The target is XisI from Cyanophyceae.

Target sequence: MERLEYYRECIQKLLMEYSQGKTIDGEIDIEIIFDTQRDRYLLVNLGWNEHRRIYNCILHLEIKNGQIWIQRNQTDIKIAEKLVEIGIPKQDIILGLQPVYVREDTGFGVA

Starting nanobody, numbered sequentially along the chain: QVQLVESGGGLVQAGGSLRLSCAASGYTSSTLLYGWFRQAPGKEREGVAAMPDSSGATLYADSVKGRFTISRDKGKNTVYLQMDSLKPEDTATYYCAALTLGPGISLNYQWGQGTQVTVSS

In silico complex, binder last:
């Protein structure tokens, strides 16, 4: 219970900090989508580049069964390593963007 | 930046209790969490307990769960570590820490000077 609330707070603060470090380029924004009931945390680029629609999920974290899943990371930030630096055990961090057999060699959780 | 001063260490018999205090001063708006770490001679510094700058959440090392309690008095800007049922294995220098979050998701620890806790059998 308290561990889960700590994970939620860490995820939200990290993603908020990332979004603040990205200045608006005029027509493209970072949309912040936090669902704390289902533990889904997304950052999405959306907007227009002249005539092209921009819609891209750049970060997707979620909590499932007490573990933090990294489902998508299109940034240069090593999110899993940042979570470890905050004190989250490696076994509670799942590299969901990798197939299970790859996860066994990472030192993070397998689920 | 944040300045941290620990107090409350000392010599105690196994089974006893101590309460460590950490007075924080300076800028805290970028603080992500406060925590307690310890380092025994010949060992690496290890995390003991942590809590975010906002209230309610706590994290403990498995070796201290049920025996140690981290808390904070926001009005006094003070973080506490209540240590109960102390064991000789808890003997270490205890450090208060503040983790700050900066641009590019940079993480920076600010450390106190440390306070010695010695648990005799």
């Amino acid at each position: 219970m308290e561990r889960l609330e700590y994970y939620r707070e860490c995820i939200q603060k990290l993603l908020m900090e990332y979004s603040q470090g990205k200045t608006i380029d005029g027509e493209i924004d970072i949309e912040i989508i936090f669902d704390t009931q289902r533990d889904r945390y997304l950052l999405v680029n959306l907007g227009w580049n002249e005539h092209r629609r921009i819609y891209n999920c750049i970060l997707h974290l979620e909590i499932k069964n007490g573990q933090i899943w990294i489902q998508r990371n299109q940034t240069d930030i090593k999110i899993a390593e940042k979570l470890v630096e905050i004190g989250i055990p490696k076994q509670d961090i799942i590299l969901g963007l990798q197939p299970v057999y790859v996860r066994e060699d990472t030192g993070f959780g397998v689920a | 930046q944040v300045q941290l001063v620990e107090s409350g260490g000392g010599l105690v018999q196994a089974g006893g209790s101590l309460r460590l205090s950490c007075a924080a001063s300076g800028y805290t708006s970028s603080t992500l969490l406060y925590g307690w770490f310890r380092q025994a001679p010949g060992k690496e510094r290890e995390g003991v307990a942590a809590m975010p700058d906002s209230s309610g959440a706590t994290l403990y090392a498995d070796s201290v769960k049920g025996r140690f309690t981290i808390s904070r008095d926001k009005g006094k800007n003070t973080v506490y570590l209540q240590m109960d049922s102390l064991k000789p294995e808890d003997t270490a220098t205890y450090y208060c820490a503040a983790l700050t979050l900066g641009p590019g998701i940079s993480l920076n620890y600010q450390w106190g000077q440390g306070t010695q806790v010695t648990v005799s059998s």

All structures and binding outcomes here are computed predictions, and none has been measured.

The first design mutates the binder's proline 52 to valine and glycine 102 to arginine. Pro52, in CDR2, rests against the target's Tyr6 and Glu9, while Gly102, in CDR3, only grazes its Glu17. In silico, affinity declines relative to the starting nanobody, which remains the working design. No reliable binding pose emerges, so either mutation could be responsible.

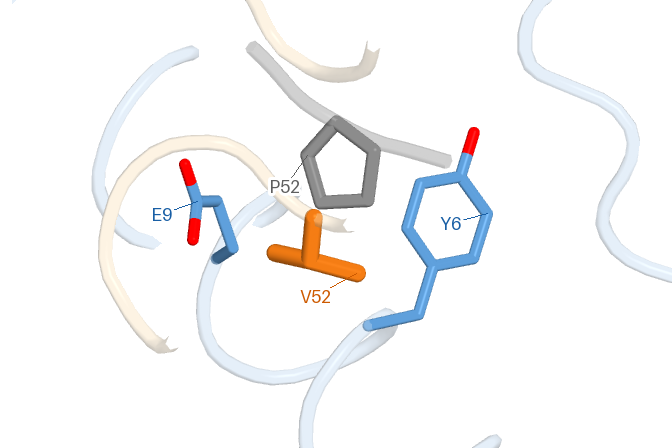
Proline 52 to valine near Tyr6 and Glu9, with the old side chain gray, the new one orange and target residues blue. Only one of the repeated predictions is pictured each time, with dashes for its possible hydrogen bonds; the text counts only contacts that most of the models share.

Consider proline 52 to isoleucine alone, at the same spot against the target's Tyr6 and Glu9. Predicted affinity is lowered, and the mutation is dropped. The pose is again uncertain, but isoleucine and valine both branch right beside the backbone, a shape that may fit poorly here.

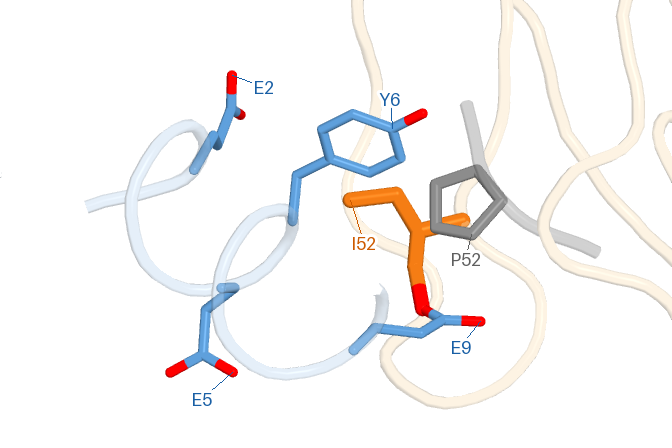
Proline 52 to isoleucine, with the target's Glu2, Glu5, Tyr6 and Glu9.

Next is leucine 107 to phenylalanine in CDR3, where the leucine lies against the target's Lys82 and Glu85. Think of this as a predicted upgrade to binding, and the new working design. The ring keeps those contacts and reaches the target's Leu14 and Ile86, probably burying more hydrophobic surface, although CDR2 loses some packing.

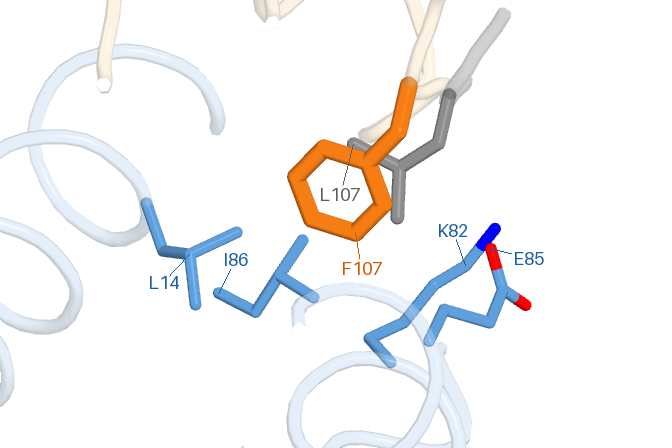
Leucine 107 to phenylalanine, with the target's Leu14, Lys82, Glu85 and Ile86.

In CDR2, serine 55 to lysine, glycine 56 to proline and alanine 57 to arginine come together. Ser55 brushes the target's Glu5 and Glu9, Gly56 has no lasting contact, and Ala57 touches the target's Glu2. The computed effect is strongly unfavorable for binding, and none is kept. The complex cannot be modelled reliably. Positive charges look sensible near glutamates, but their bulk, or proline's constraint on the loop, may outweigh any attraction.

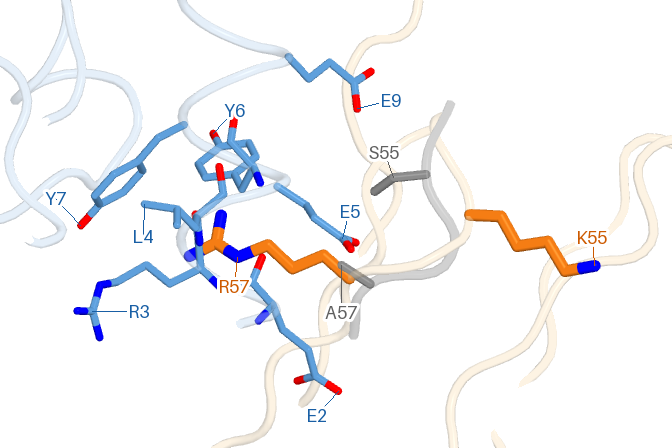
Alanine 57 to arginine and serine 55 to lysine, laid onto the earlier design's pose near the target's Glu2, Glu5, Tyr6 and Glu9.

Another design combines leucine 33 to phenylalanine, aspartate 53 to asparagine and leucine 59 to phenylalanine. Leu33, in CDR1, sits on the target's Tyr6, and Leu59 skims its Glu2. Asp53 forms a salt bridge with the target's Lys13 and a backbone hydrogen bond to Glu9, despite their like charges. The short version: likely much worse binding, so the working design stands. Without a dependable pose, crowding by the rings and loss of the salt bridge are both plausible.

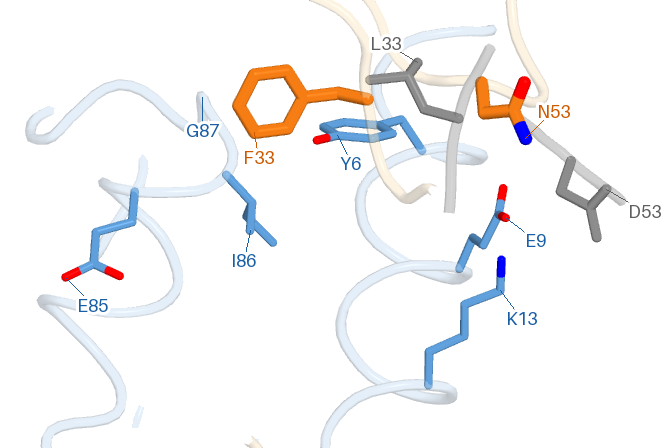
Leucine 33 to phenylalanine and aspartate 53 to asparagine, with target residues including Tyr6, Glu9, Lys13 and Ile86.

Now take aspartate 53 to serine with serine 55 to phenylalanine, replacing the partner of the target's Lys13 and a small residue near its Glu5 and Glu9. Provided both are present, the binder's hold is expected to loosen, so they are set aside. Placement is uncertain here too. Both designs that remove Asp53 suffer, suggesting its charge helps, but neither isolates it.

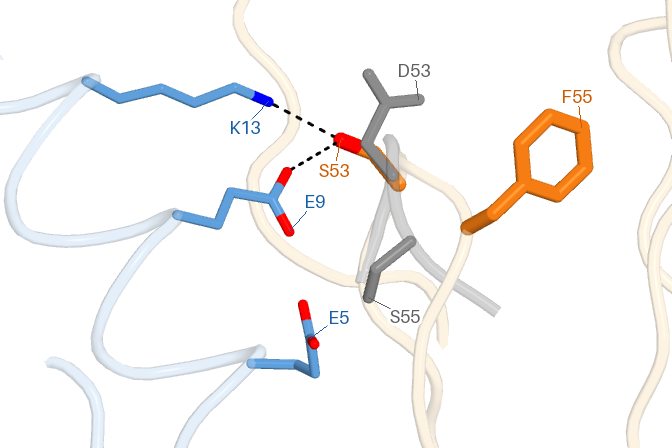
Aspartate 53 to serine and serine 55 to phenylalanine, with the target's Glu5, Glu9 and Lys13.

Isoleucine 105 to glycine changes a CDR3 residue nestled among the target's Leu14, Glu17, Tyr18, Ile77 and Lys82, with a backbone hydrogen bond to Lys82. In silico, affinity falls sharply, and the isoleucine stays. No convincing pose remains. Glycine presumably leaves this largely hydrophobic pocket empty and makes the loop floppier.

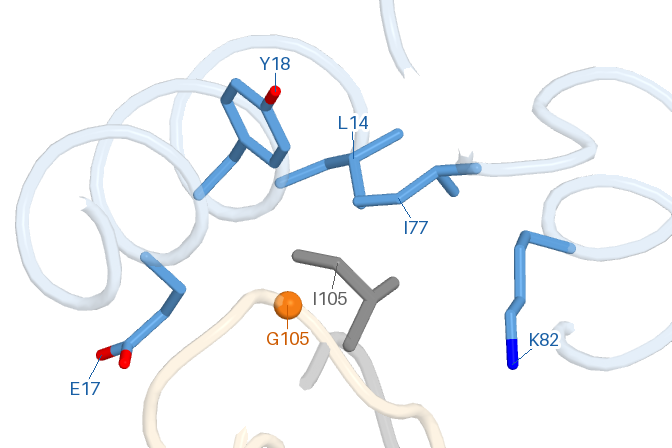
Isoleucine 105 to glycine, with the target's Leu14, Glu17, Tyr18, Ile77 and Lys82.

Consider leucine 33 to asparagine, serine 54 to arginine and glycine 104 to tyrosine. Leu33 leans on the target's Tyr6, Ser54 hydrogen bonds to its Glu9 through side chain and backbone, and Gly104 lightly touches its Glu17 and Lys82. Predicted affinity is raised, making this the working design. Asn33 hydrogen bonds to Tyr6, and Tyr104 reaches the target's Lys22. Arg54 keeps only the backbone bond and sits near the target's positive Lys13, so the gain may come from the other mutations.

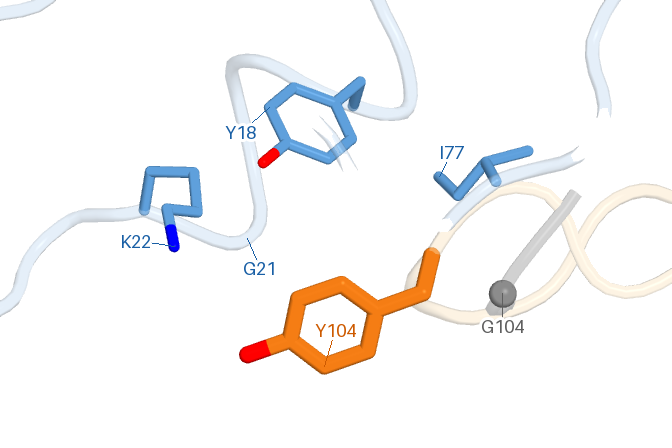
Glycine 104 to tyrosine, with the target's Tyr18, Gly21, Lys22 and Ile77.

Leucine 101 to isoleucine is paired with phenylalanine 107 to isoleucine. Leu101 lies along the target's Lys13, Leu14 and Glu17, and Phe107 covers its Leu14, Lys82, Glu85 and Ile86. Think of the pair as a large predicted downgrade, which is not carried forward. The model finds no trustworthy pose. Both positions stay hydrophobic, so shape probably matters at one or both.

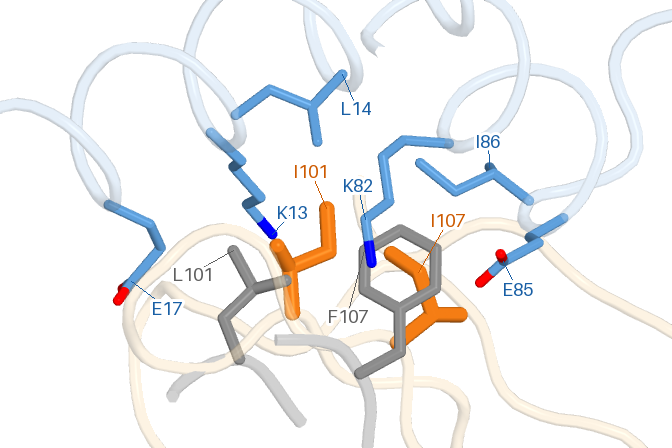
Phenylalanine 107 to isoleucine and leucine 101 to isoleucine, with the target's Lys13, Leu14, Glu17, Lys82, Glu85 and Ile86.

Back in CDR2, proline 52 to leucine accompanies arginine 54 to serine. Pro52 contacts the target's Tyr6 and Glu9, and Arg54 bonds to Glu9 through its backbone while sitting near Lys13. The computed effect is favorable for binding, and both join the working design. Leu52 extends to the target's Cys10, perhaps because it branches farther out than valine or isoleucine. Ser54 regains its side-chain hydrogen bond to Glu9 and removes the like-charge pairing. Either could explain the gain.

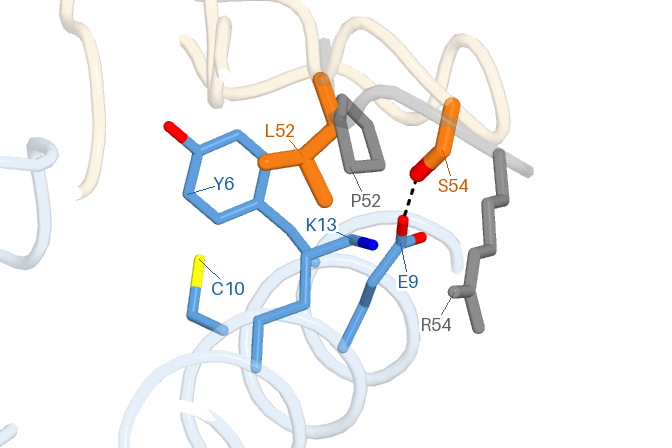
Proline 52 to leucine and arginine 54 to serine, with the target's Tyr6, Glu9, Cys10 and Lys13.

Then come leucine 59 to serine and tyrosine 104 to phenylalanine. Leu59 now spans the target's Arg3, Tyr6, Tyr7 and Gly87, and Tyr104 meets its Tyr18 and Gly21. The short version: likely worse binding, so neither is adopted. Ser59 still touches Tyr6 and hydrogen bonds to the Gly87 backbone, but gives up Arg3 and Tyr7. Phe104 shifts to Gly21 and Lys22. The lost leucine packing is a plausible cause, though it is not isolated.

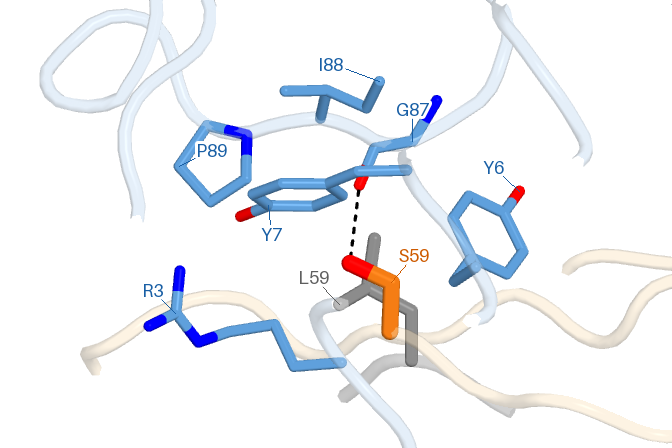
Leucine 59 to serine, with target residues including Arg3, Tyr6, Tyr7 and Gly87.

Tyrosine 104 to glycine removes the ring lying against the target's Tyr18 and Gly21. With this mutation, the binder's grip is expected to hold about steady, and the working design keeps its tyrosine. Gly104 only skims the target's Glu17 and Ile77, so the ring's contacts seem dispensable. That points tentatively to Asn33 as the source of the gain when the two arrived together.

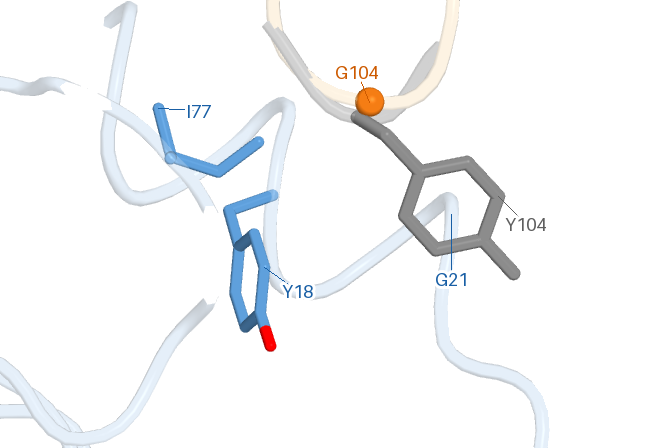
Tyrosine 104 to glycine, with the target's Tyr18, Gly21 and Ile77.

The next design has isoleucine 105 to valine and serine 106 to arginine. Ile105 fills the pocket formed by the target's Leu14, Tyr18, Ile77 and Lys82, while Ser106 hardly reaches Lys82. In silico, affinity is on par with the working design, which is retained. Val105 trades Leu14 for Glu17 and keeps the backbone bond to Lys82, so valine apparently fills enough of the pocket. Arg106 remains peripheral.

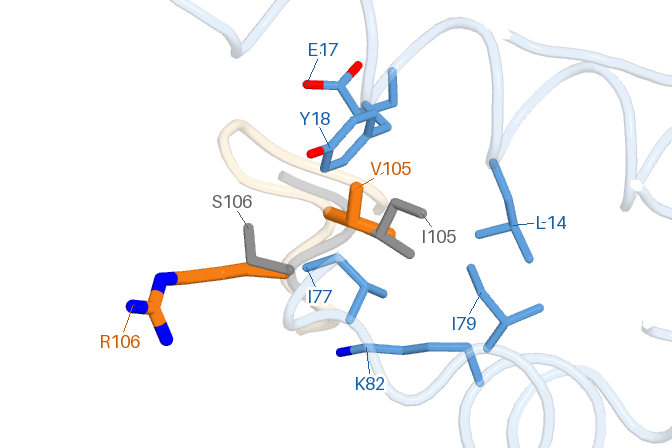
Isoleucine 105 to valine and serine 106 to arginine, with target residues including Leu14, Glu17, Tyr18, Ile77 and Lys82.

Consider threonine 31 to isoleucine, isoleucine 105 to valine and phenylalanine 107 to leucine. Thr31, in CDR1, has no consistent target contact, Ile105 occupies its pocket, and Phe107 touches the target's Leu14, Lys82, Glu85 and Ile86. Predicted affinity is raised, and this becomes the working design. Ile31 makes no steady contact either. Val105 and Leu107 both let go of Leu14, while the binder's Leu32 regains the target's Ile86 and Ala57 picks up Glu5. These contacts do not clearly explain the improvement.

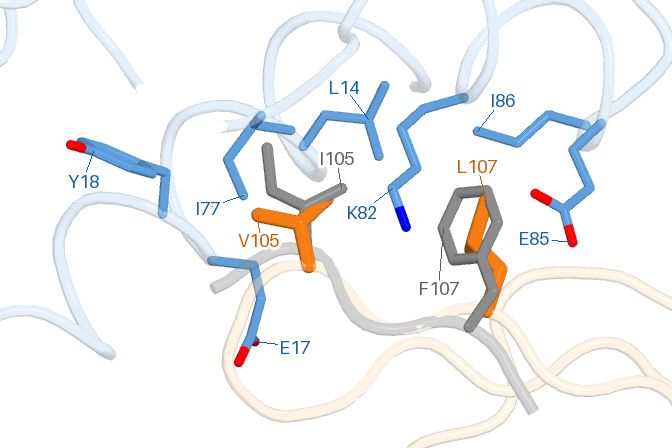
Isoleucine 105 to valine and phenylalanine 107 to leucine, with target residues including Leu14, Tyr18, Lys82, Glu85 and Ile86.

Leucine 52 to histidine, alanine 57 to methionine and threonine 58 to tyrosine all alter CDR2. Leu52 contacts the target's Tyr6, Glu9 and Cys10, Ala57 its Glu5 and Tyr6, and Thr58 hydrogen bonds to its Glu2. Think of these as a major predicted downgrade, and all are discarded. The binder shifts: His52 keeps only Tyr6, Met57 grazes Glu2, and Tyr58 finds no stable partner. Ser54 and Ser55 also lose their hydrogen bonds to Glu9. The bulkier residues probably keep the loop from seating against the helix.

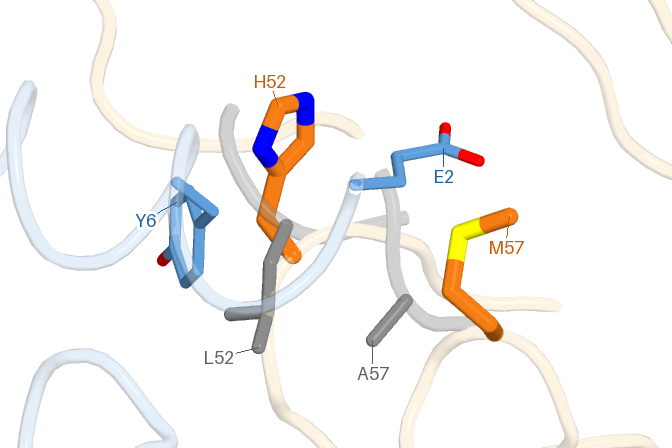
Leucine 52 to histidine and alanine 57 to methionine near the target's Glu2 and Tyr6, with the old binder laid onto the new pose.

Now take leucine 32 to phenylalanine, valine 105 to isoleucine and tyrosine 109 to arginine. Leu32 rests on the target's Lys13 and Ile86, Val105 sits among its Glu17, Tyr18, Ile77 and Lys82, and Tyr109 hydrogen bonds to its Glu85 backbone. The computed effect is neutral for binding, leaving the working design unchanged. Phe32 adds the target's Cys10, Ile105 swaps Glu17 for Leu14, and Arg109 preserves the hydrogen bond. These positions seem tolerant, although opposing effects could cancel.

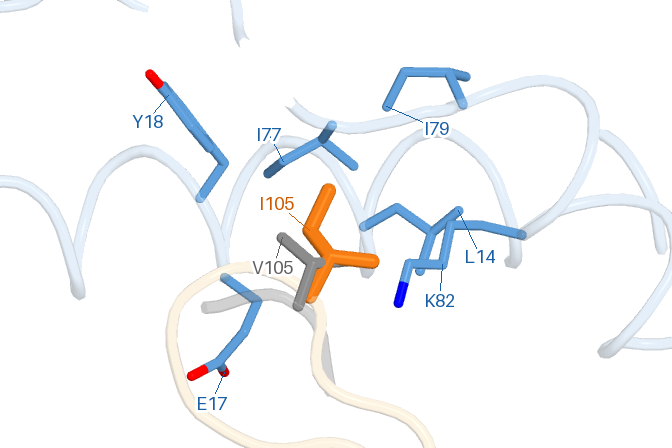
Valine 105 to isoleucine, with target residues including Leu14, Glu17, Tyr18, Ile77 and Lys82.

The best design overall is therefore the working design, which differs from the start by Ile31, Asn33, Leu52, Tyr104 and Val105. It has a confidently modelled interface and is predicted to bind far better than the starting nanobody.

Final sequence: QVQLVESGGGLVQAGGSLRLSCAASGYTSSILNYGWFRQAPGKEREGVAAMLDSSGATLYADSVKGRFTISRDKGKNTVYLQMDSLKPEDTATYYCAALTLGPYVSLNYQWGQGTQVTVSS

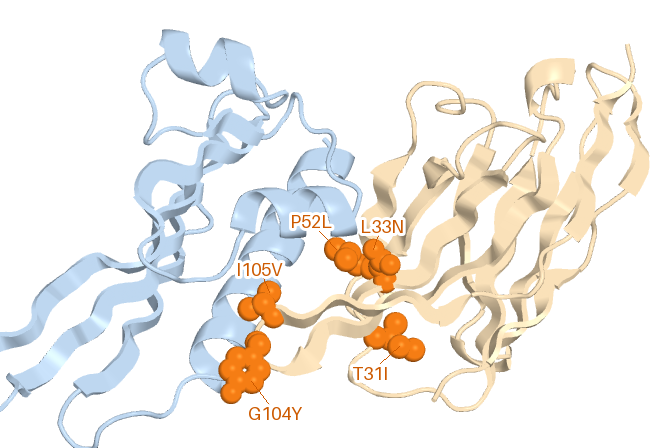
The whole final complex, with the target pale blue, the binder pale orange and side chains that differ from the start as orange spheres.

Against XisI, the predictions favor hydrophobic CDR3 side chains on the helical surface around the target's Leu14, Tyr18, Lys82 and Ile86. Binder position 105 is the clearest anchor, accepting valine or isoleucine but not glycine. Leucine suits 101, and leucine or phenylalanine suits 107, depending on the surrounding sequence. Leu32 and Leu99 also cover the target's Ile86, and position 109 donates a hydrogen bond to its Glu85 backbone.

Around the target's Tyr6, the favored designs place Asn33 as a hydrogen-bond partner and leucines at 52 and 59 for packing. They keep Asp53 and compact residues nearby, with Ser54 and Ser55 bonding to the target's Glu9, Ala57 close against the helix, and Thr58 bonding to its Glu2. Positions 104 and 106 appear to matter little.

The predictions argue against isoleucine at 52. With less certainty, because these mutations came in groups, they also disfavor valine or histidine at 52, isoleucine at both 101 and 107, serine at 59, loss of Asp53, and bulky side chains from 55 to 58, even positive ones next to the target's glutamates.